# A nanobody against an archaeal DsrE family protein

The starting design is a nanobody whose three binding loops, CDR1, CDR2 and CDR3, have no reliably modelled position on the target, an archaeal DsrE family protein. All structures and effects on binding described here come from computation, not from laboratory tests.

Target sequence: MLMASRVLVIVATGDREKALAGLMYAKNASKYGWVEDVKLILFGPSERLAAEDEEVGGRVRELSHLHPYACKAVSDRYETSERLRELGVEVEYVGSIVSRFIKEGYTPLVW

Starting nanobody: QVQLVESGGGPVEAGGSLRLSCAASGRTSDIYAMAWFRQAPGKEREFLSVLFWSSGYTSIADSVKGRFTMSRDPAKITVYLQMNGLKPEDTAVYYCAANTNPRGSRYNREKYYDDWGQGTQVTVSS

The predicted pose of the binder on its target:
Amino acid sequence: MLMASRVLVIVATGDREKALAGLMYAKNASKYGWVEDVKLILFGPSERLAAEDEEVGGRVRELSHLHPYACKAVSDRYETSERLRELGVEVEYVGSIVSRFIKEGYTPLVW
Amino acid sequence: QVQLVESGGGPVEAGGSLRLSCAASGRTSDIYAMAWFRQAPGKEREFLSVLFWSSGYTSIADSVKGRFTMSRDPAKITVYLQMNGLKPEDTAVYYCAANTNPRGSRYNREKYYDDWGQGTQVTVSS
Repeated sequence: MLMASRVLVIVATGDREKALAGLMYAKNASKYGWVEDVKLILFGPSERLAAEDEEVGGRVRELSHLHPYACKAVSDRYETSERLRELGVEVEYVGSIVSRFIKEGYTPLVW
Repeated sequence: QVQLVESGGGPVEAGGSLRLSCAASGRTSDIYAMAWFRQAPGKEREFLSVLFWSSGYTSIADSVKGRFTMSRDPAKITVYLQMNGLKPEDTAVYYCAANTNPRGSRYNREKYYDDWGQGTQVTVSS
């Protein structure tokens, strides 16, 4: 019996190098098929990093196929919503989205 | 639903170039990604390229990287496939596809796409 392995990568850190590591994991896990599916959420200070740091933002743009989300409450506070949408990030209230992924069997990994 | 119409196919000599177009109409605000596939006789559809609409990010299949490029015209809700250095092996029906209800992440799979065009024939002579 094989269980589907699904990962929800949550990048919440304000530390640039930690954010890049989480994004690298999301990219490689998806690219090489290490798991059946990968989803991405930016939450907290990492939303500002993605909007303002060109390398972090570029890595997020490359992950459009993971249907990335960012938390609207946070992005409104940082005034980053429009820039995040330009990177392919859906800006929504993410609490229910995180809960839905967990119910669908996604294992959350937080960076 | 999105309606997709491909154009620009036809005969071309080996080494030549073609640009395919795919115009989208209908509920185009729902478009998350658009893609090109091709199908040679007796073969399964082969993924060539995808463009994610919001970010403009593109990915090209390794088999055609360096020869094919994908681009868009947002005002016309149209994507293009520029095909250079064409070979007889490129002979196929070329299909445009759209994802309007994102689920999963495997954009190189046919099931990722909700709407498909009728296809346009490309024939590369030697």

Residues are numbered sequentially along each chain, not by an antibody scheme. Each candidate is built on the baseline, the best design so far, and compared with it. Mutations are always in the binder.

## Side chains across the three loops

Arg103Tyr with Ser105Thr, both in CDR3, is likely a setback. An aromatic ring replaces a positive charge and position 105 gains a methyl group, but the binder finds no definite placement.

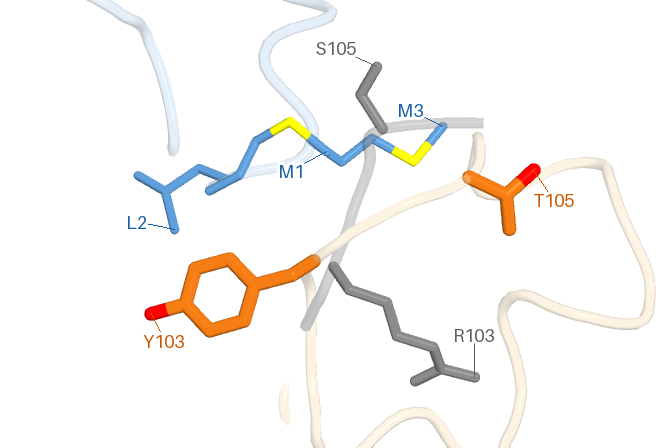
Arg103Tyr and Ser105Thr with target Met1, Leu2 and Met3; in close-ups, old side chains are gray, new ones orange and target residues blue. These views use one predicted model apiece and draw its polar contacts as dashes; the text goes by what most predictions agree on, which may be fewer bonds.

The next candidate combines Ser55Met in CDR2 with Arg103Tyr and Lys111Ser in CDR3, and is predicted to bind more loosely. It sheds two positive charges and adds nonpolar surface, with no trustworthy interface to show which matters.

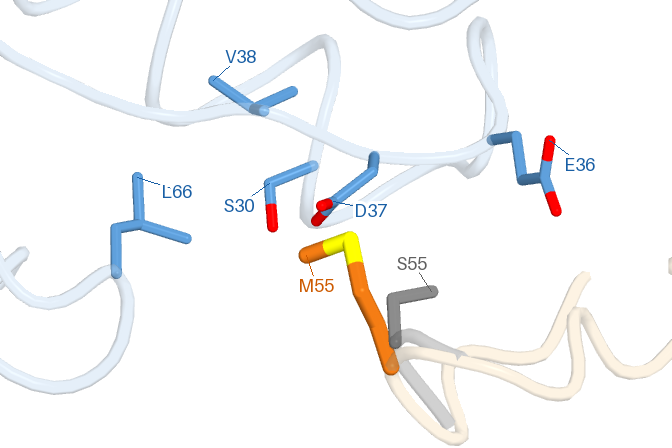
Ser55Met with target Ser30, Glu36, Asp37, Val38 and Leu66.

Ser105Thr alone underperforms the baseline in the prediction. Threonine keeps the hydroxyl and adds branching, but the pose remains uncertain.

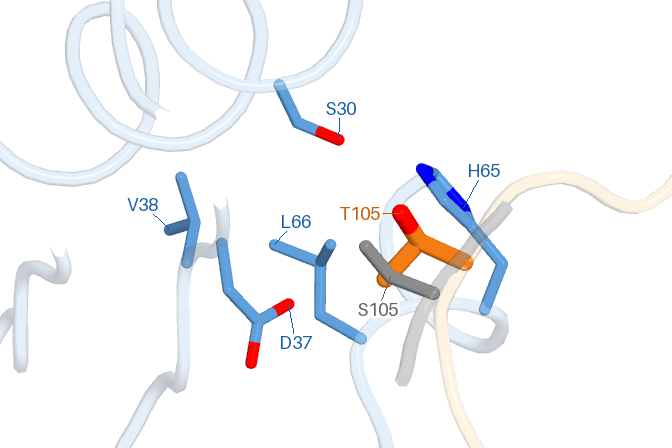
Ser105Thr with target Ser30, Asp37, Val38, His65 and Leu66.

With Tyr32Arg, Ser54Tyr and Gly104Phe applied, one in each loop, binding is presumably reduced. Neither the new charge nor the two new rings settle the binder.

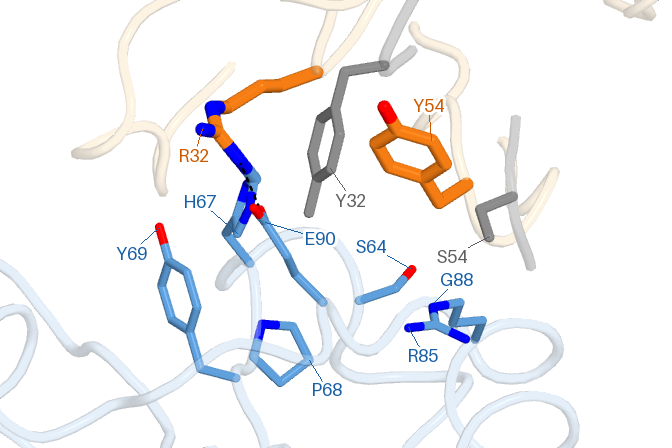
Tyr32Arg and Ser54Tyr with target Ser64, His67, Tyr69 and Glu90.

Tyr32Pro with Tyr107Asn yields a binder expected to grip less firmly. CDR1 and CDR3 each lose an aromatic ring, though no dependable contacts explain the result.

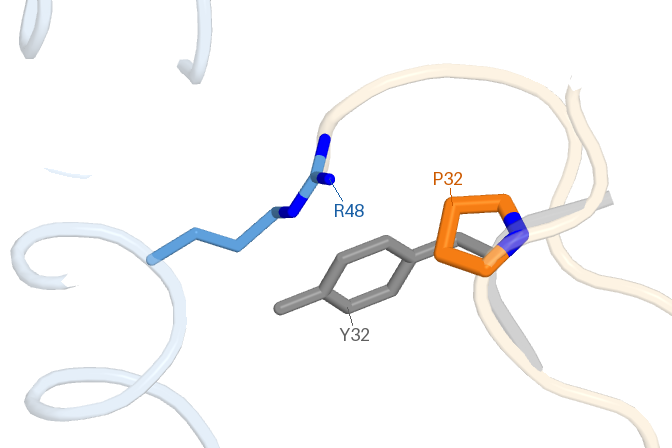
Tyr32Pro with target Arg48.

Between the baseline and the Ser55Met candidate, the better predicted binder is the baseline. A long, flexible nonpolar side chain at this position does not by itself anchor CDR2.

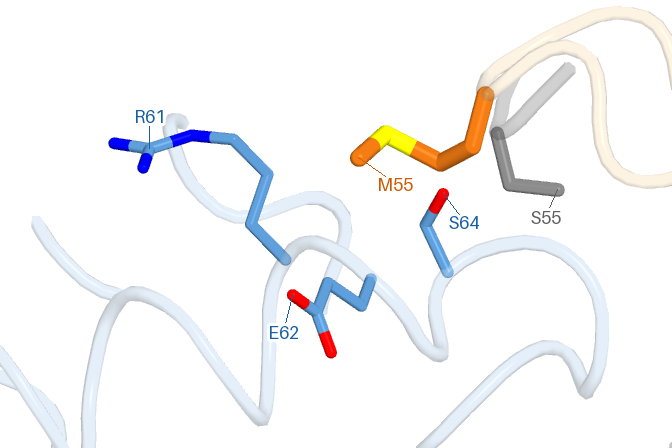
Ser55Met with target Arg61, Glu62 and Ser64.

## CDR2 and its neighbouring loops

The combination of Ser54Ala, Tyr57Glu and Tyr107Arg is likely a step back. Two rings give way to charges and position 54 loses its hydroxyl, while the placement stays unresolved.

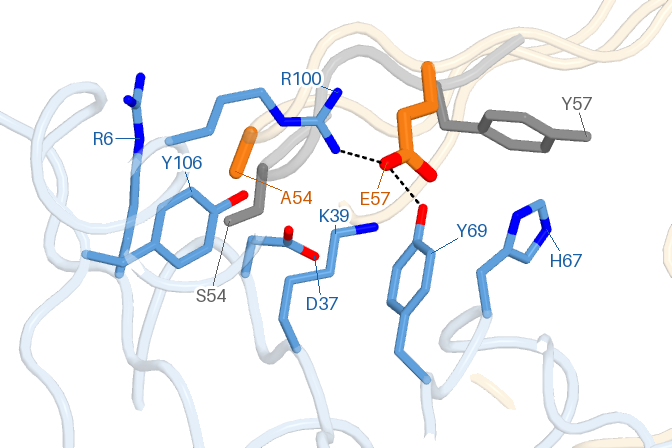
Tyr57Glu and Ser54Ala with target Arg6, Asp37, Lys39 and His67.

Phe52Ile, Ser54Thr and Ser55Ala together give a binder computed to be looser than the baseline. This all-CDR2 candidate also lacks a reliable pose from which to read a cause.

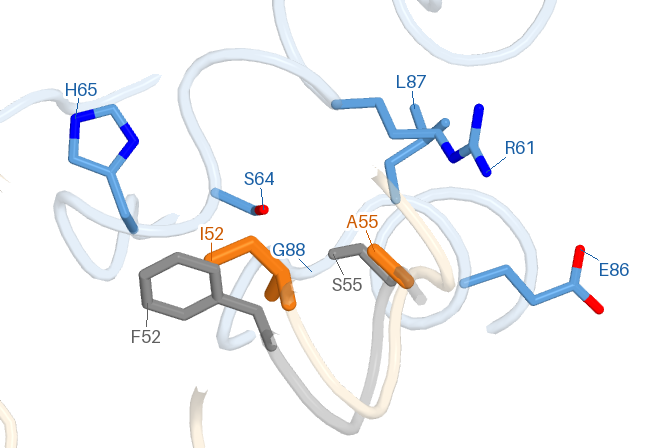
Ser55Ala and Phe52Ile with target Arg61, Ser64, His65 and Leu87.

Ser54Arg with Gly56Ser, again in CDR2, is predicted to outperform the baseline, and both are carried forward. The binder now takes a defined position, with Arg54 grazing target Arg85, Glu86 and Gly88, and Ser56 making no lasting contact. Arginine's reach and charge may suit this partly acidic patch, but such light contact explains little, and neither mutation is tested alone.

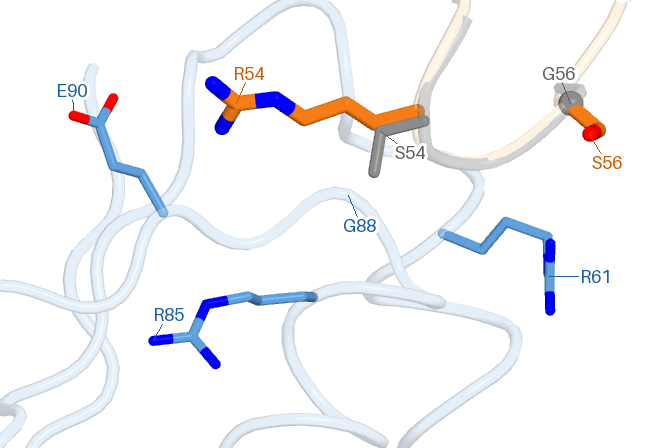
Ser54Arg and Gly56Ser with target Arg61, Arg85, Gly88 and Glu90.

## CDR1 and the surface around target Ser64

With Tyr32Phe, Ser55Thr and Arg106Val applied, predicted binding falls sharply. In the baseline, binder Tyr32 hydrogen-bonds to the backbone of target Ser64 and rests against target His67. Binder Ser55 bonds to target Ser64 and, through its backbone, to Arg61, while binder Arg106 bonds to the backbone of target Val35. The candidate disturbs all three sites and loses its defined pose.

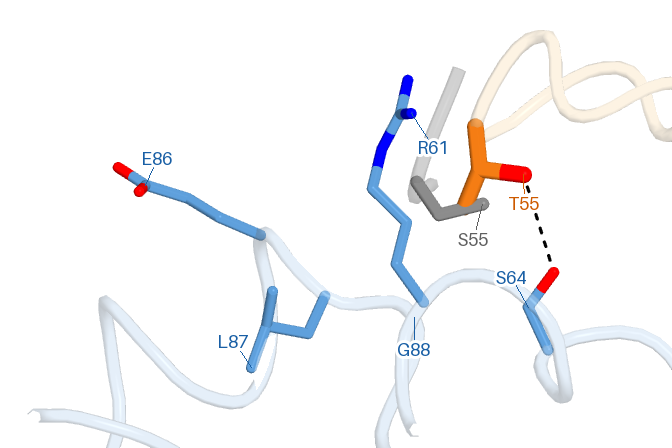
Ser55Thr with target Arg61, Ser64, Glu86, Leu87 and Gly88.

Tyr32Phe alone yields a binder expected to grip more firmly, and it becomes the baseline. The hydrogen bond to target Ser64 goes, but the ring still lies against target His67. A buried hydroxyl must repay the cost of leaving water, and this one perhaps does not. The previous loss therefore seems to involve Ser55Thr, Arg106Val or the combination.

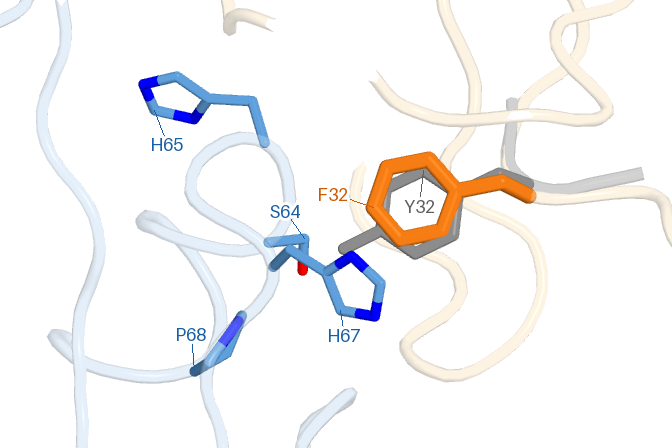
Tyr32Phe with target Ser64, His65, His67 and Pro68.

## CDR2 and CDR3 around target His65

Between the baseline and a candidate carrying Ser55Met, Arg103Tyr and Ser105Thr, the prediction favors the baseline by a wide margin. Beforehand, binder Ser55 bonds to target Arg61 and Ser64 and touches Leu87, Ser105 sits against target His65, and Arg103 has no stable partner. Afterwards no pose is dependable, possibly because both loops have their footholds altered at once.

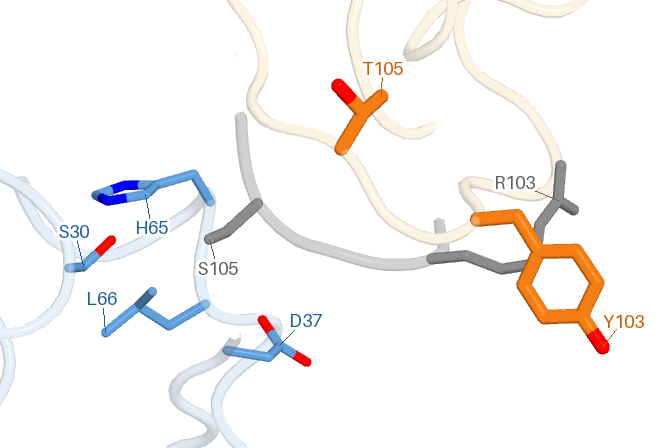
Ser105Thr and Arg103Tyr with target Ser30, Asp37, His65 and Leu66.

Phe32Ile, Pro102Glu and Ser105Thr together are likely a large setback. Binder Phe32 and Pro102 both press on target His67, and Ser105 on His65. Replacing the two rings with a branched chain and a charge plausibly undoes that packing, and the placement becomes uncertain.

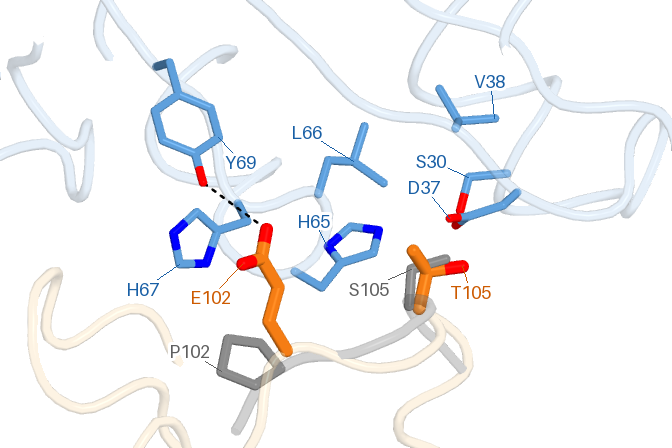
Ser105Thr and Pro102Glu with target Asp37, His65, Leu66 and His67.

Ser105Thr, alone on this baseline, gives a binder predicted to be looser. The pose survives, but the side chain trades its contact with target His65 for one with Leu66. The added methyl apparently shifts the fit without improving it in this setting.

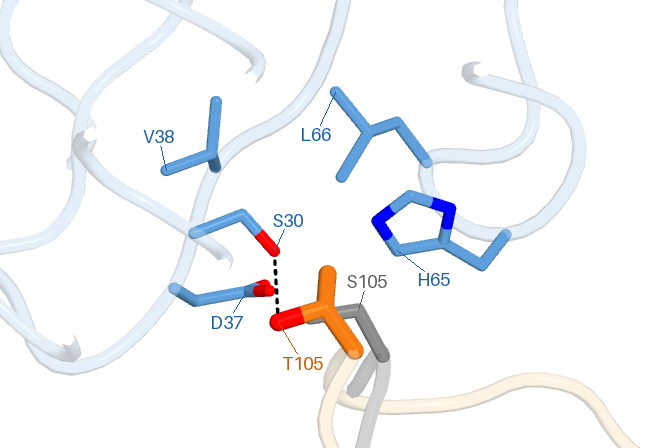
Ser105Thr with target Ser30, Asp37, Val38, His65 and Leu66.

Trp53Val with Tyr107Ala falls far short of the baseline in the model, leaving no clear pose. Binder Tyr107 lies against target His65, a contact alanine is probably too short to keep. Trp53 has no persistent target contact but may support the shape of CDR2, so either loss could matter.

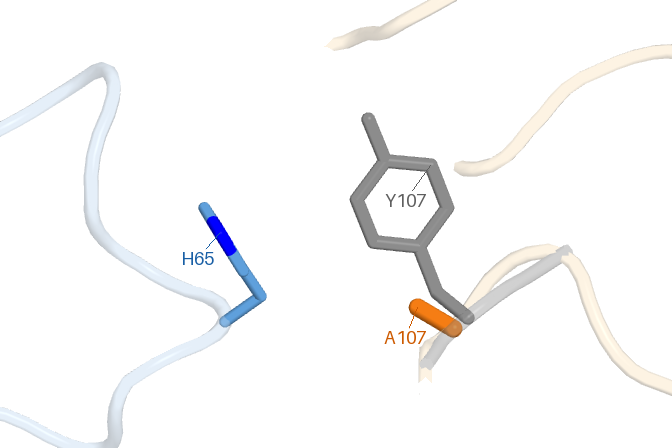
Tyr107Ala with target His65.

With Phe52Gly, Arg54His and Tyr57Ser applied, binding is presumably much reduced. In the baseline, Phe52 covers target Ser64 and His65, Arg54 forms a salt bridge with target Glu90, and Tyr57 leans on target Arg61 and Glu62. Both rings are removed, and histidine is shorter than arginine and mostly neutral, which may explain why the binder no longer settles.

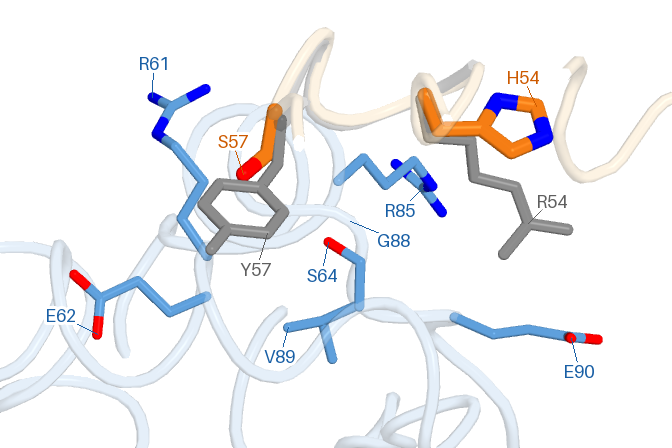
Arg54His and Tyr57Ser with target Arg61, Glu62, Ser64 and Glu90.

Ser55Met with Ser105Thr yields a binder expected to grip far less firmly. Methionine lacks the hydroxyl that serine offers near target Ser64, and the contact of position 105 with target His65 is disturbed again. The pose is lost, whereas it survives Ser105Thr alone, suggesting that Met55 is poorly accommodated in this background.

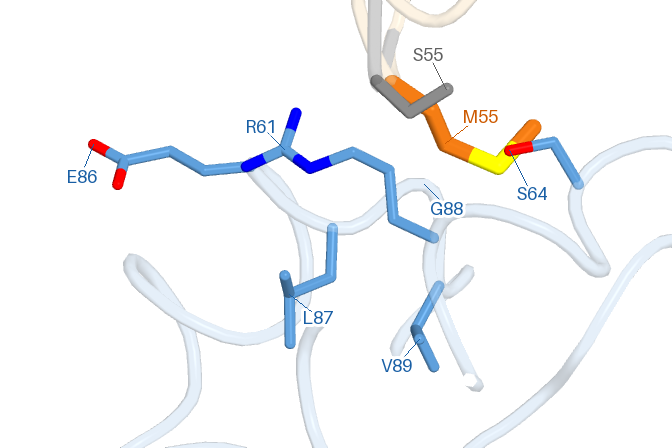
Ser55Met with target Arg61, Ser64, Glu86, Leu87 and Gly88.

## CDR3, CDR2 and their target partners

Between the baseline and the candidate with Arg103Tyr, Ser105Thr and Lys111Ser, the better predicted binder is the candidate, and all three mutations are kept. Where Arg103 has no steady partner, Tyr103 packs against target Arg6, Glu36 and Asp37 and hydrogen-bonds to Arg6 and Glu36. Tyrosine suits such a mixed-charge patch, since its ring can lie along the side chains while its hydroxyl donates and accepts hydrogen bonds.

Thr105 leaves target His65 to nestle against Ser30, Asp37 and Val38, bonding to the Ser30 backbone. Binder Phe32 gains contact with target His65, and Arg54 with target Gly88 and Glu90. Position 111 has no steady contact before or after, so any effect is probably indirect. The mutations at 103 and 105 appear together in earlier losing candidates, so their value seems to depend on the surrounding sequence.

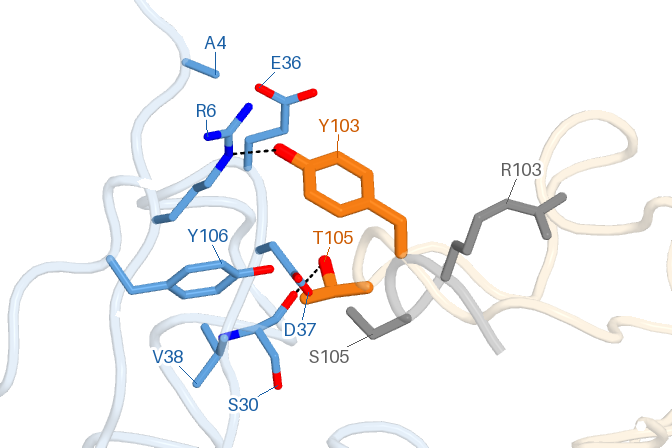
Ser105Thr and Arg103Tyr with target Arg6, Ser30, Glu36, Asp37 and Val38.

The combination of Ser55Met, Ser56Gly and Arg106Gly is likely an improvement, and it is adopted. Met55 gives up serine's hydrogen bonds to target Arg61 and Ser64 and instead packs against Ser64 and Gly88. Position 56 returns to glycine, losing only a faint touch on target Arg61. Gly106 replaces an arginine that by now has no stable partner, and forms a backbone-to-backbone hydrogen bond with target Ser30.

Binder Arg54 lets go of its packing on target Gly88, bonds to the backbones of Ser64 and Gly88, and lies against His67. Binder Phe32 loses target His67, and Phe52 loses target Ser64. The flexible glycines may let the loops resettle around a methionine that earlier backgrounds do not favor, but no single mutation can be credited.

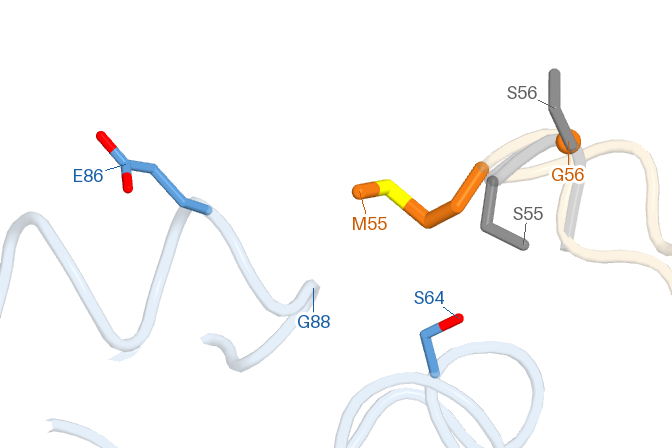
Ser55Met and Ser56Gly with target Ser64, Glu86 and Gly88.

## The interface as a whole

The best design carries Tyr32Phe, Ser54Arg, Ser55Met, Arg103Tyr, Ser105Thr, Arg106Gly and Lys111Ser. It is predicted to bind far better than the starting design, with a confidently modelled interface.

Final nanobody: QVQLVESGGGPVEAGGSLRLSCAASGRTSDIFAMAWFRQAPGKEREFLSVLFWRMGYTSIADSVKGRFTMSRDPAKITVYLQMNGLKPEDTAVYYCAANTNPYGTGYNRESYYDDWGQGTQVTVSS

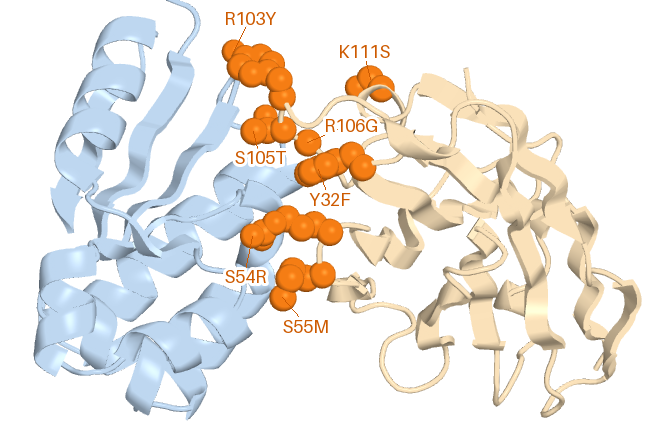
The whole final complex, with the target pale blue, the binder pale orange and side chains that differ from the start as orange spheres.

The predictions favor a binder that engages two areas of this target. Around the helix bearing target Ser64, they favor aromatic rings: binder Phe32 and Phe52 against His65, and Tyr57 against Glu62. Beside them, a long hydrogen-bond donor, binder Arg54, reaches target His67 and the Ser64 and Gly88 backbones, while Met55 adds nonpolar packing.

In the second area they favor a polar aromatic, binder Tyr103, over target Arg6, Glu36 and Asp37, and small residues that let CDR3 come close. The backbone of binder Gly104 bonds to target Asp37, and Thr105 now bonds to the backbone of target Val35. Binder Gly106, Tyr107 and Asn108 pair their backbones with target Ser30 and Lys31, and Arg109 bonds to the backbone of target Tyr32.

The predictions disfavor combinations that strip the rings from binder positions 32, 52, 57 or 107, or that shorten Arg54, although these losses are never isolated. They also caution against adding Met55 or Thr105 alone, since each is favored only alongside other changes to the loops.